Substitutions in a minibinder directed at a DUF6151 family protein

The target is a DUF6151 family protein from an uncultured Sulfitobacter species.

Target sequence: MTDVPFSCKCGEIKGTLHGASPTTGNHVRCYCAACRAAVLYTTGHDPEDRGVELYQTTPDKISFQQGRGNLAVFSFNPEKLLRYRASCCGVPMFTMLPTPKFAMAGMMTNLLADTSPIGPVAMEAFVPQPDGTSKHTSVMRLYGGTMWRALIARITGRWKQTSFFDITTCKPVSEVYVPTAQEREQLPL

Starting minibinder sequence: MKMSPRQRRALDSVLRFFRRHGMPGDAPLFFAVFGDDEESAVAFARFLDDADDDDDDYYDRNQ

Backbone model:
Amino acid sequence: MTDVPFSCKCGEIKGTLHGASPTTGNHVRCYCAACRAAVLYTTGHDPEDRGVELYQTTPDKISFQQGRGNLAVFSFNPEKLLRYRASCCGVPMFTMLPTPKFAMAGMMTNLLADTSPIGPVAMEAFVPQPDGTSKHTSVMRLYGGTMWRALIARITGRWKQTSFFDITTCKPVSEVYVPTAQEREQLPL
Amino acid sequence: MKMSPRQRRALDSVLRFFRRHGMPGDAPLFFAVFGDDEESAVAFARFLDDADDDDDDYYDRNQ
Repeated sequence: MTDVPFSCKCGEIKGTLHGASPTTGNHVRCYCAACRAAVLYTTGHDPEDRGVELYQTTPDKISFQQGRGNLAVFSFNPEKLLRYRASCCGVPMFTMLPTPKFAMAGMMTNLLADTSPIGPVAMEAFVPQPDGTSKHTSVMRLYGGTMWRALIARITGRWKQTSFFDITTCKPVSEVYVPTAQEREQLPL
Repeated sequence: MKMSPRQRRALDSVLRFFRRHGMPGDAPLFFAVFGDDEESAVAFARFLDDADDDDDDYYDRNQ
């Protein structure tokens, strides 16, 4: 397990992913419309069919050395998923469920200084199928690992060690922006 | 101290996931941890909502 530095594109946000390994988190490539839309919305670049690479971990494993105040939060559905981006350079950084009580964090792997500690992509989510449906490569590996990590975080109280929520209100540290109908018009949602 | 309709629907969805994927024996533990709090139960159900390609709750996934 290794601590890995991360930063936003411009360097104003810097932090550390703690205890990274292939087994303490899930290195995933996601093909879902929402992840694709989030990258297009934040960067202007459409990943199309290439997928979006994430490392799923828990919020207590993510600490900031500087620039945490530059995190902005947006969501296409605030009851389902929150998305944290750098307000300073716009890049997407993290995804979270809208409560700290189910501890799950997705991290964009392109922010990591070194991806070797998290291992190769081990799972793919929402892989397009010829009949127009989608499929995960391993439901139990993808969902089971995250469920058990969230359970342990809840039991041990580590869910409270979060930079993303105010634990007294259980609300995000920043106001959640919901993109307008006009902003969403060009997105693959 | 009664369970809200929203909380009940969330836990029913989670139980369906556990049964479908061969985990019925694990459900009581997760319900004890996440089940008494509507916020936790709903988040858990929403996390699992996309697990299968024949999910009947597809509409909630795209809101």

All structures and changes in binding described here are computed predictions, and none has been confirmed by measurement.

Following F17K/F18L/F44K, the target is predicted to be bound far worse than by the starting design, which serves as the reference. Originally, the binder's F17 and F18 in helix 1 and F44 in helix 3 all rest on target M147, with F17 also reaching V139 and F44 reaching F102. The substituted binder cannot be placed reliably. Charged lysines probably suit this nonpolar surface poorly, although the substitutions cannot be judged separately, and none is kept.

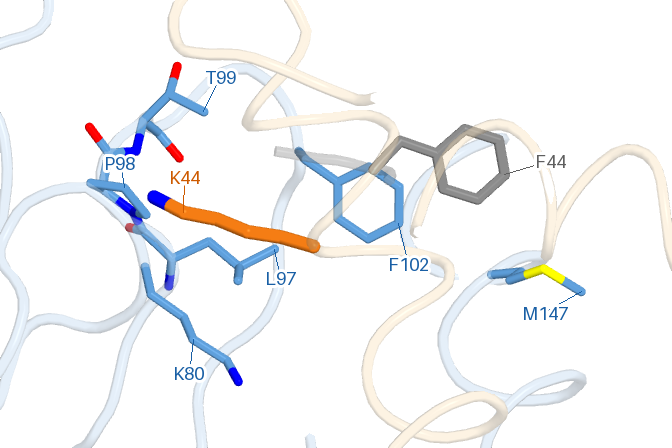
F44K laid onto the earlier pose near target F102 and M147, with the old side chain gray, the new one orange and target residues blue. Each close-up shows one of several predicted models, with close polar atoms joined by dashes; the text follows the consensus of the predictions, so the two can differ.

Grafting D26Y/E39D/R61K onto the reference leaves its predicted grip on the target about the same. In helix 2, where D26 only grazes target W148, the tyrosine lies against G144 and M147. In helix 3, the shorter D39 gives up the glutamate's hydrogen bond to target T99 and salt bridge to K101. Position 61 has no lasting contact either way. The binder shifts, and its gains and losses may cancel. The reference is unchanged.

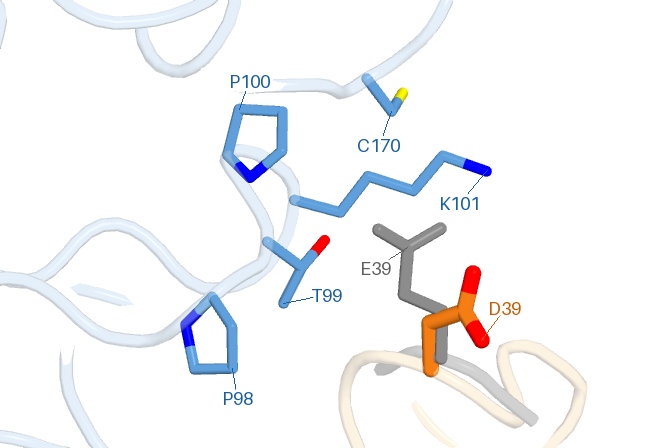
E39D beside target T99 and K101.

Under L29A, predicted binding to the target is far worse. The leucine in helix 2 covers target W148 and L151, whereas alanine only brushes L151, and the binder moves. In this setting a methyl group seems too small to maintain the hydrophobic contact, and the reference keeps its leucine.

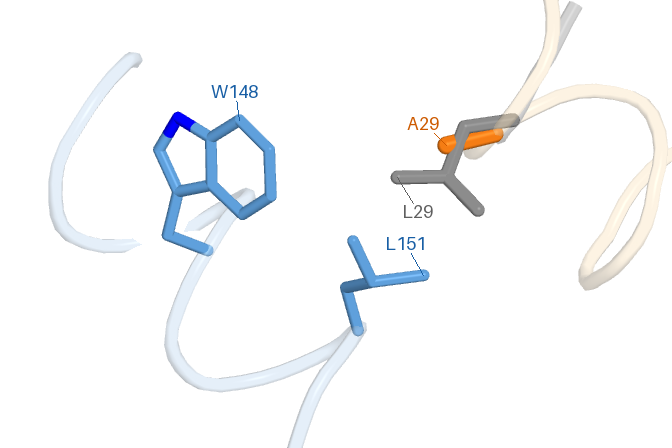
L29A beside target W148 and L151.

Following L48A, the target is expected to be bound much more weakly than by the reference. L48, in helix 3, sits against target Y143 and M147, and without it no dependable binding mode emerges. Since this is the only substitution, the leucine's nonpolar bulk appears important, whether for covering the target or for supporting the binder's fold. It is retained.

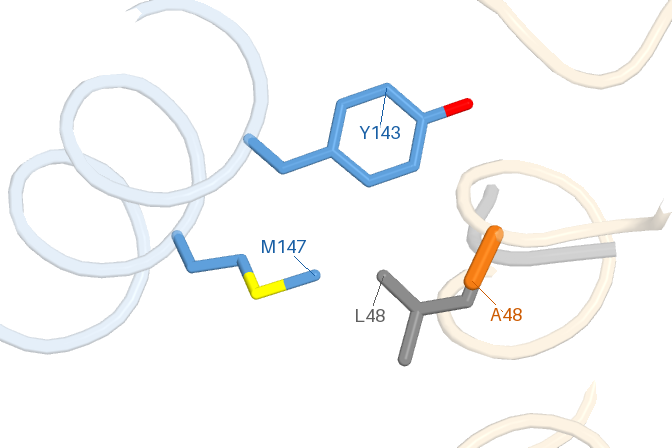
L48A beside target Y143 and M147.

Grafting E39M/A43L/F47M onto the reference greatly loosens its modelled grip. All lie in helix 3, where E39 bonds to target T99 and K101, A43 sits at the edge of L97, T99 and F102, and F47 nestles among F102, M104, Y143 and T146. The new complex has no trustworthy arrangement. Lost polar bonds, crowding at position 43 or removal of the aromatic ring could each contribute, and the set is discarded.

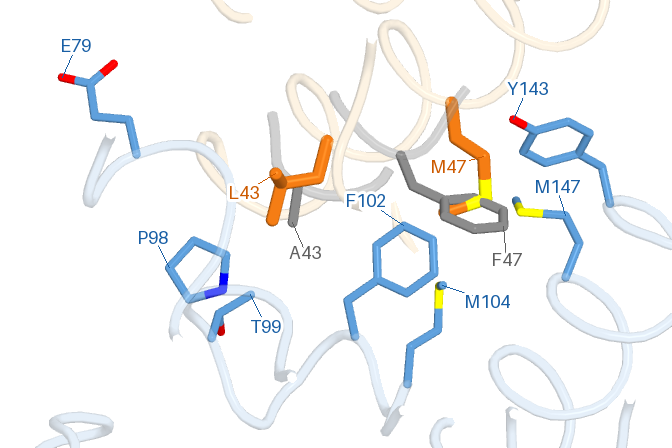
F47M and A43L near target T99, F102, M104 and Y143.

Under D26Y/L29A/R46K, predicted binding is far better, and this design becomes the reference. Y26 spreads over target G144, M147 and W148, while A29 still meets W148. K46, in helix 3, loses the arginine's hydrogen bond to the backbone of target E79 but keeps the salt bridge and lies along E79 and K80. The binder resettles, bringing its F30 and S40 onto target F102 and its A43 onto L97.

L29A alone is strongly unfavorable, and D26Y has already appeared in a neutral combination, so the gain seems to depend on context. Possibly the tyrosine takes over the leucine's role on this surface, though a contribution from R46K cannot be excluded.

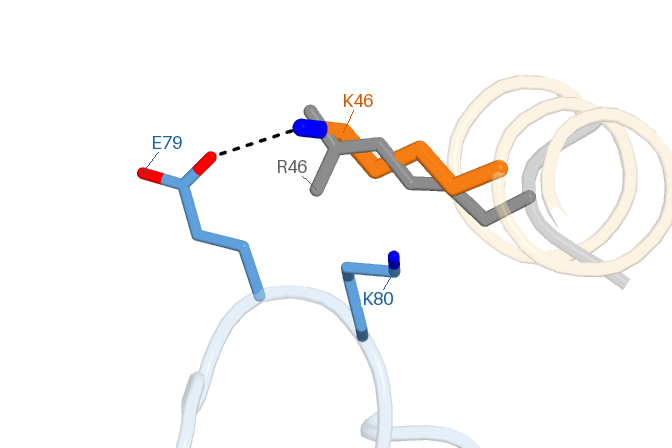
R46K beside target E79 and K80.

Following F30E/D50E/R61E, the target is predicted to be held far less well than by the new reference. There, F30 in helix 2 contacts target F102 and M147, D50 in helix 3 pairs with target K80, and R61 stays clear of the interface. The variant finds no reliable placement. A carboxylate on a hydrophobic patch is the likeliest cause, though F30E is not tested alone. None of these substitutions is adopted.

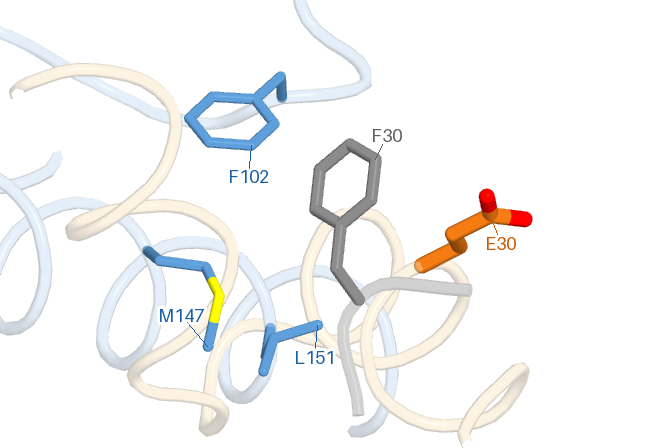
F30E laid onto the earlier pose near target F102, M147 and L151.

Grafting D37L onto the reference sharply weakens its predicted grip. D37, in the loop between helices 2 and 3, lies against target K101 and forms a salt bridge with R154. Leucine touches R154 but cannot pair with its charge, and the binder's S40 also slips off target F102. This basic patch appears to call for an acidic partner, and the aspartate stays.

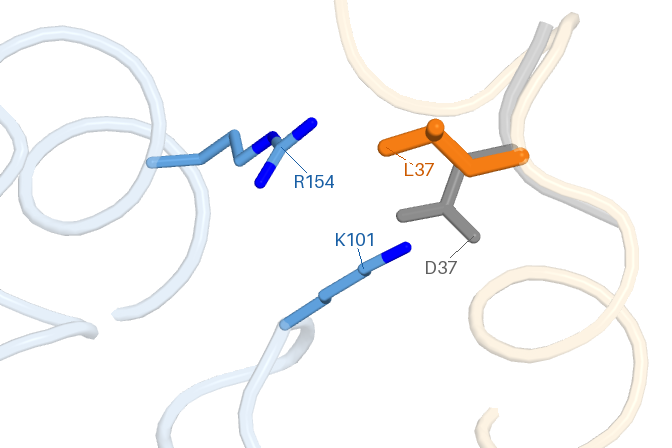
D37L beside target K101 and R154.

Under A29L, computed binding is worse. The restored leucine only skims target W148 and L151, whereas the alanine rests on W148. The preference at this position has thus reversed: leucine is favored in the starting design, and alanine once Y26 and K46 are present. The shifted pose may no longer present a larger side chain usefully to the target, and A29 is kept.

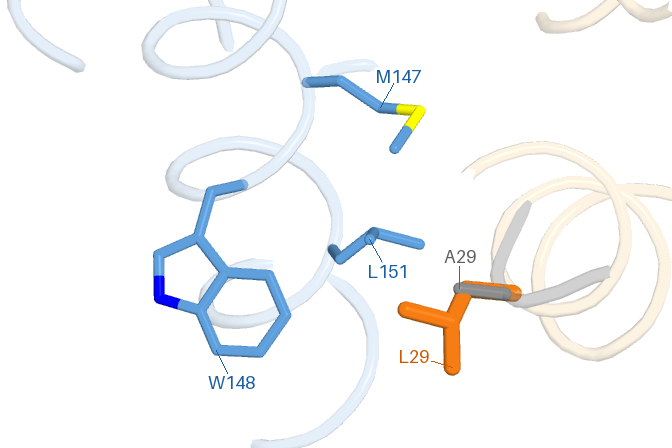
A29L beside target M147, W148 and L151.

Following R61W, the target is predicted to be bound about as well as by the reference. Neither side chain, near the binder's C terminus, makes a persistent contact, and elsewhere K46 merely loses its packing against target E79. A large aromatic group apparently offers nothing without a surface to meet, and it is not carried forward.

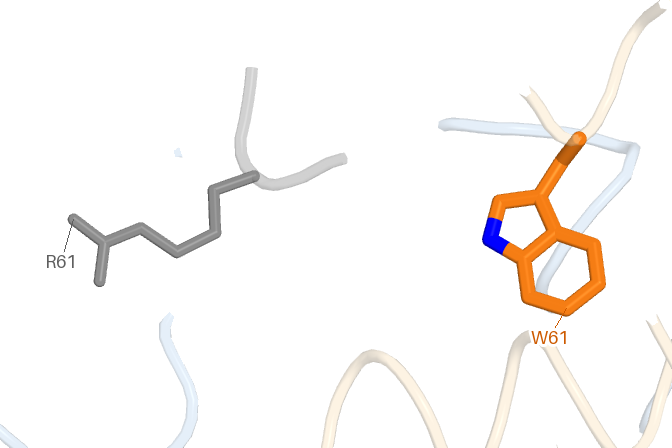
R61W with the old binder laid onto the new pose and no target residue close enough to be drawn.

Grafting Y26H/V33M/D50P onto the reference loosens its expected grip considerably. H26 retains only target M147 from the tyrosine's footprint, while M33 in helix 2 meets the same L151, R154 and I155 as valine. P50 exchanges the salt bridge with target K80 for contact with F126, and the adjacent binder residue A51 loses hold of H136 and Y143. Proline may distort the end of helix 3, and the smaller ring at position 26 may add to the loss. New contacts near the binder's termini evidently do not compensate, and the reference stands.

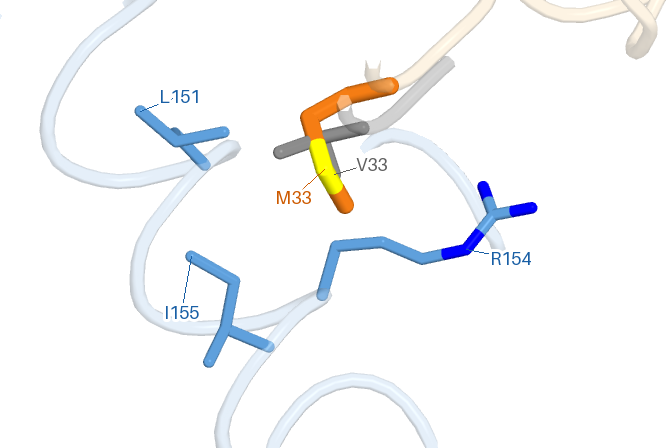
V33M beside target L151, R154 and I155.

Under D53G, predicted binding is better, and the substitution joins the reference. D53, in the loop after helix 3, touches target S134, whereas glycine makes no lasting contact. The contacts therefore do not explain the gain. Glycine might let the helix end more comfortably, or it might help by removing a charge from a very acidic stretch of the binder.

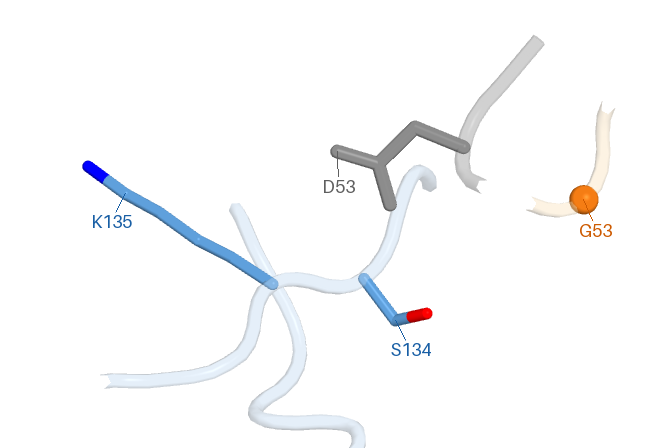
D53G beside target S134 and K135.

Following M23R, the target is predicted to be bound far worse than by this updated reference. M23, in the loop between helices 1 and 2, rests on target M140, but arginine finds no stable partner. The binder shifts, and although its H21 reaches M140, Y26 leaves target G144 and M147. The methionine probably provides a nonpolar anchor that a charged side chain cannot replace, and it remains.

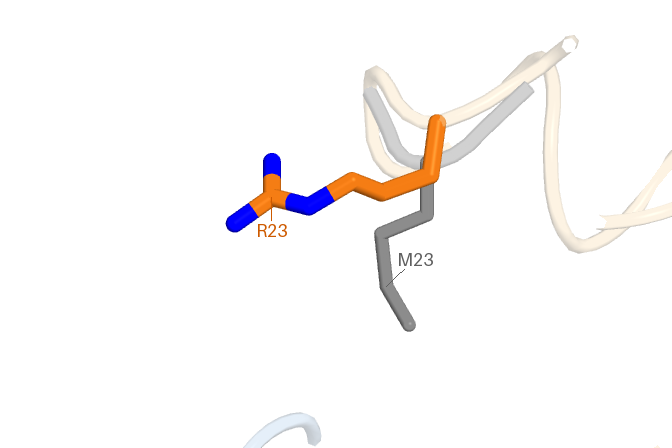
M23R with the old binder laid onto the new pose and no target residue close enough to be drawn.

Grafting F34L onto the reference loosens its computed grip. F34, in helix 2, spans target F102, A150, L151 and R154, while leucine reaches only F102 and A150. As the pose changes, the binder's Y26 and F30 also lose contacts. Hydrophobic character alone seems insufficient here without the reach of the phenyl ring, so F34 is retained.

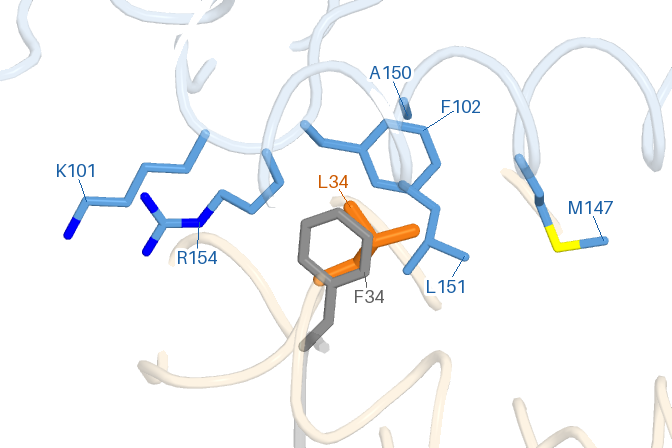
F34L among target F102, A150, L151 and R154.

Under M23F/F34Y/F44I, modelled binding is worse. F23 keeps target M140 and adds G144, but I44 holds only F102, losing M147. Y34 hydrogen bonds to the backbone of target K101 and stays against R154, leaving F102, A150 and L151. The binder moves, and its D37 loses the salt bridge to R154. The new polar bond may be poor payment for the lost nonpolar packing, although no single substitution can be blamed. The reference is unchanged.

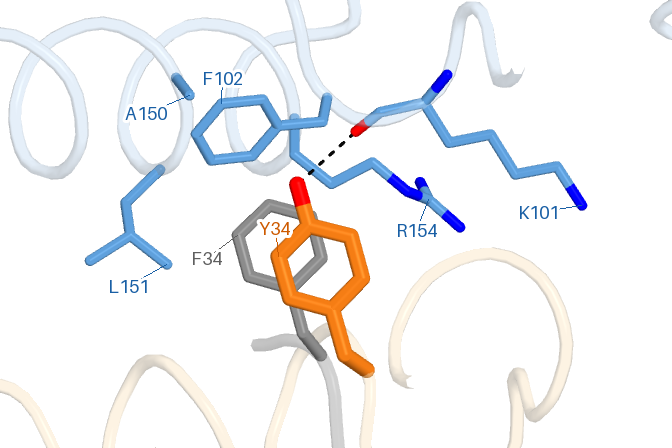
F34Y near target K101, F102, A150, L151 and R154.

Following A29F/K46F/A51V, the target is expected to be bound much less well than by the reference. F29 presses on target L151, which alanine now only grazes. V51, in helix 3, adds target F126 to the alanine's contacts with H136 and Y143. F46 still lies along target E79 and K80 but cannot form the salt bridge. That loss, or bulk at position 29 as with A29L, may outweigh the added packing, and the set is not kept.

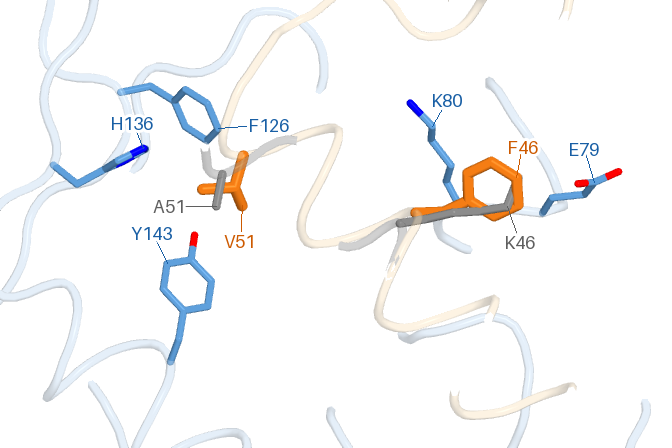
A51V and K46F near target E79, K80, F126, H136 and Y143.

The best design overall carries D26Y/L29A/R46K/D53G. It is predicted to bind far better than the starting design, and its interface is modelled with confidence.

Final minibinder sequence: MKMSPRQRRALDSVLRFFRRHGMPGYAPAFFAVFGDDEESAVAFAKFLDDADGDDDDYYDRNQ

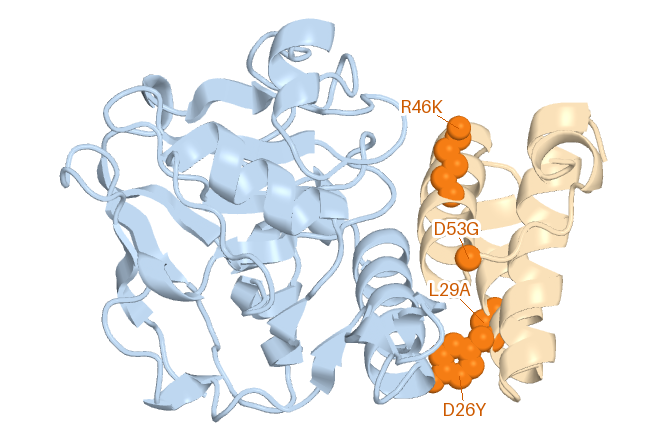
The whole final complex, with the target pale blue, the binder pale orange and the side chains that differ from the start as orange spheres.

The predictions favor broad hydrophobic coverage of the target's helical surface from V139 to I155, together with F102. Single substitutions support leucine at binder position 48 against target Y143, methionine at 23 against M140, and phenylalanine at 34 between F102 and L151. The binder's F17, F18, F30, V33, F44 and F47 complete this face, although they are varied only in combination. Tyrosine at 26, over target G144 and M147, is favored together with alanine at 29, whereas the starting design needs leucine at 29.

Around this core, the predictions favor complementary charges: aspartate at binder position 37 for target R154 and, less directly tested, lysine at 46 for E79 and aspartate at 50 for K80. Glycine is preferred to aspartate at 53, and position 61 appears to matter little. They argue against putting charges on the nonpolar face, shrinking its anchors, replacing salt bridges with hydrophobic groups, and adding bulk at 29 once Y26 and K46 are in place.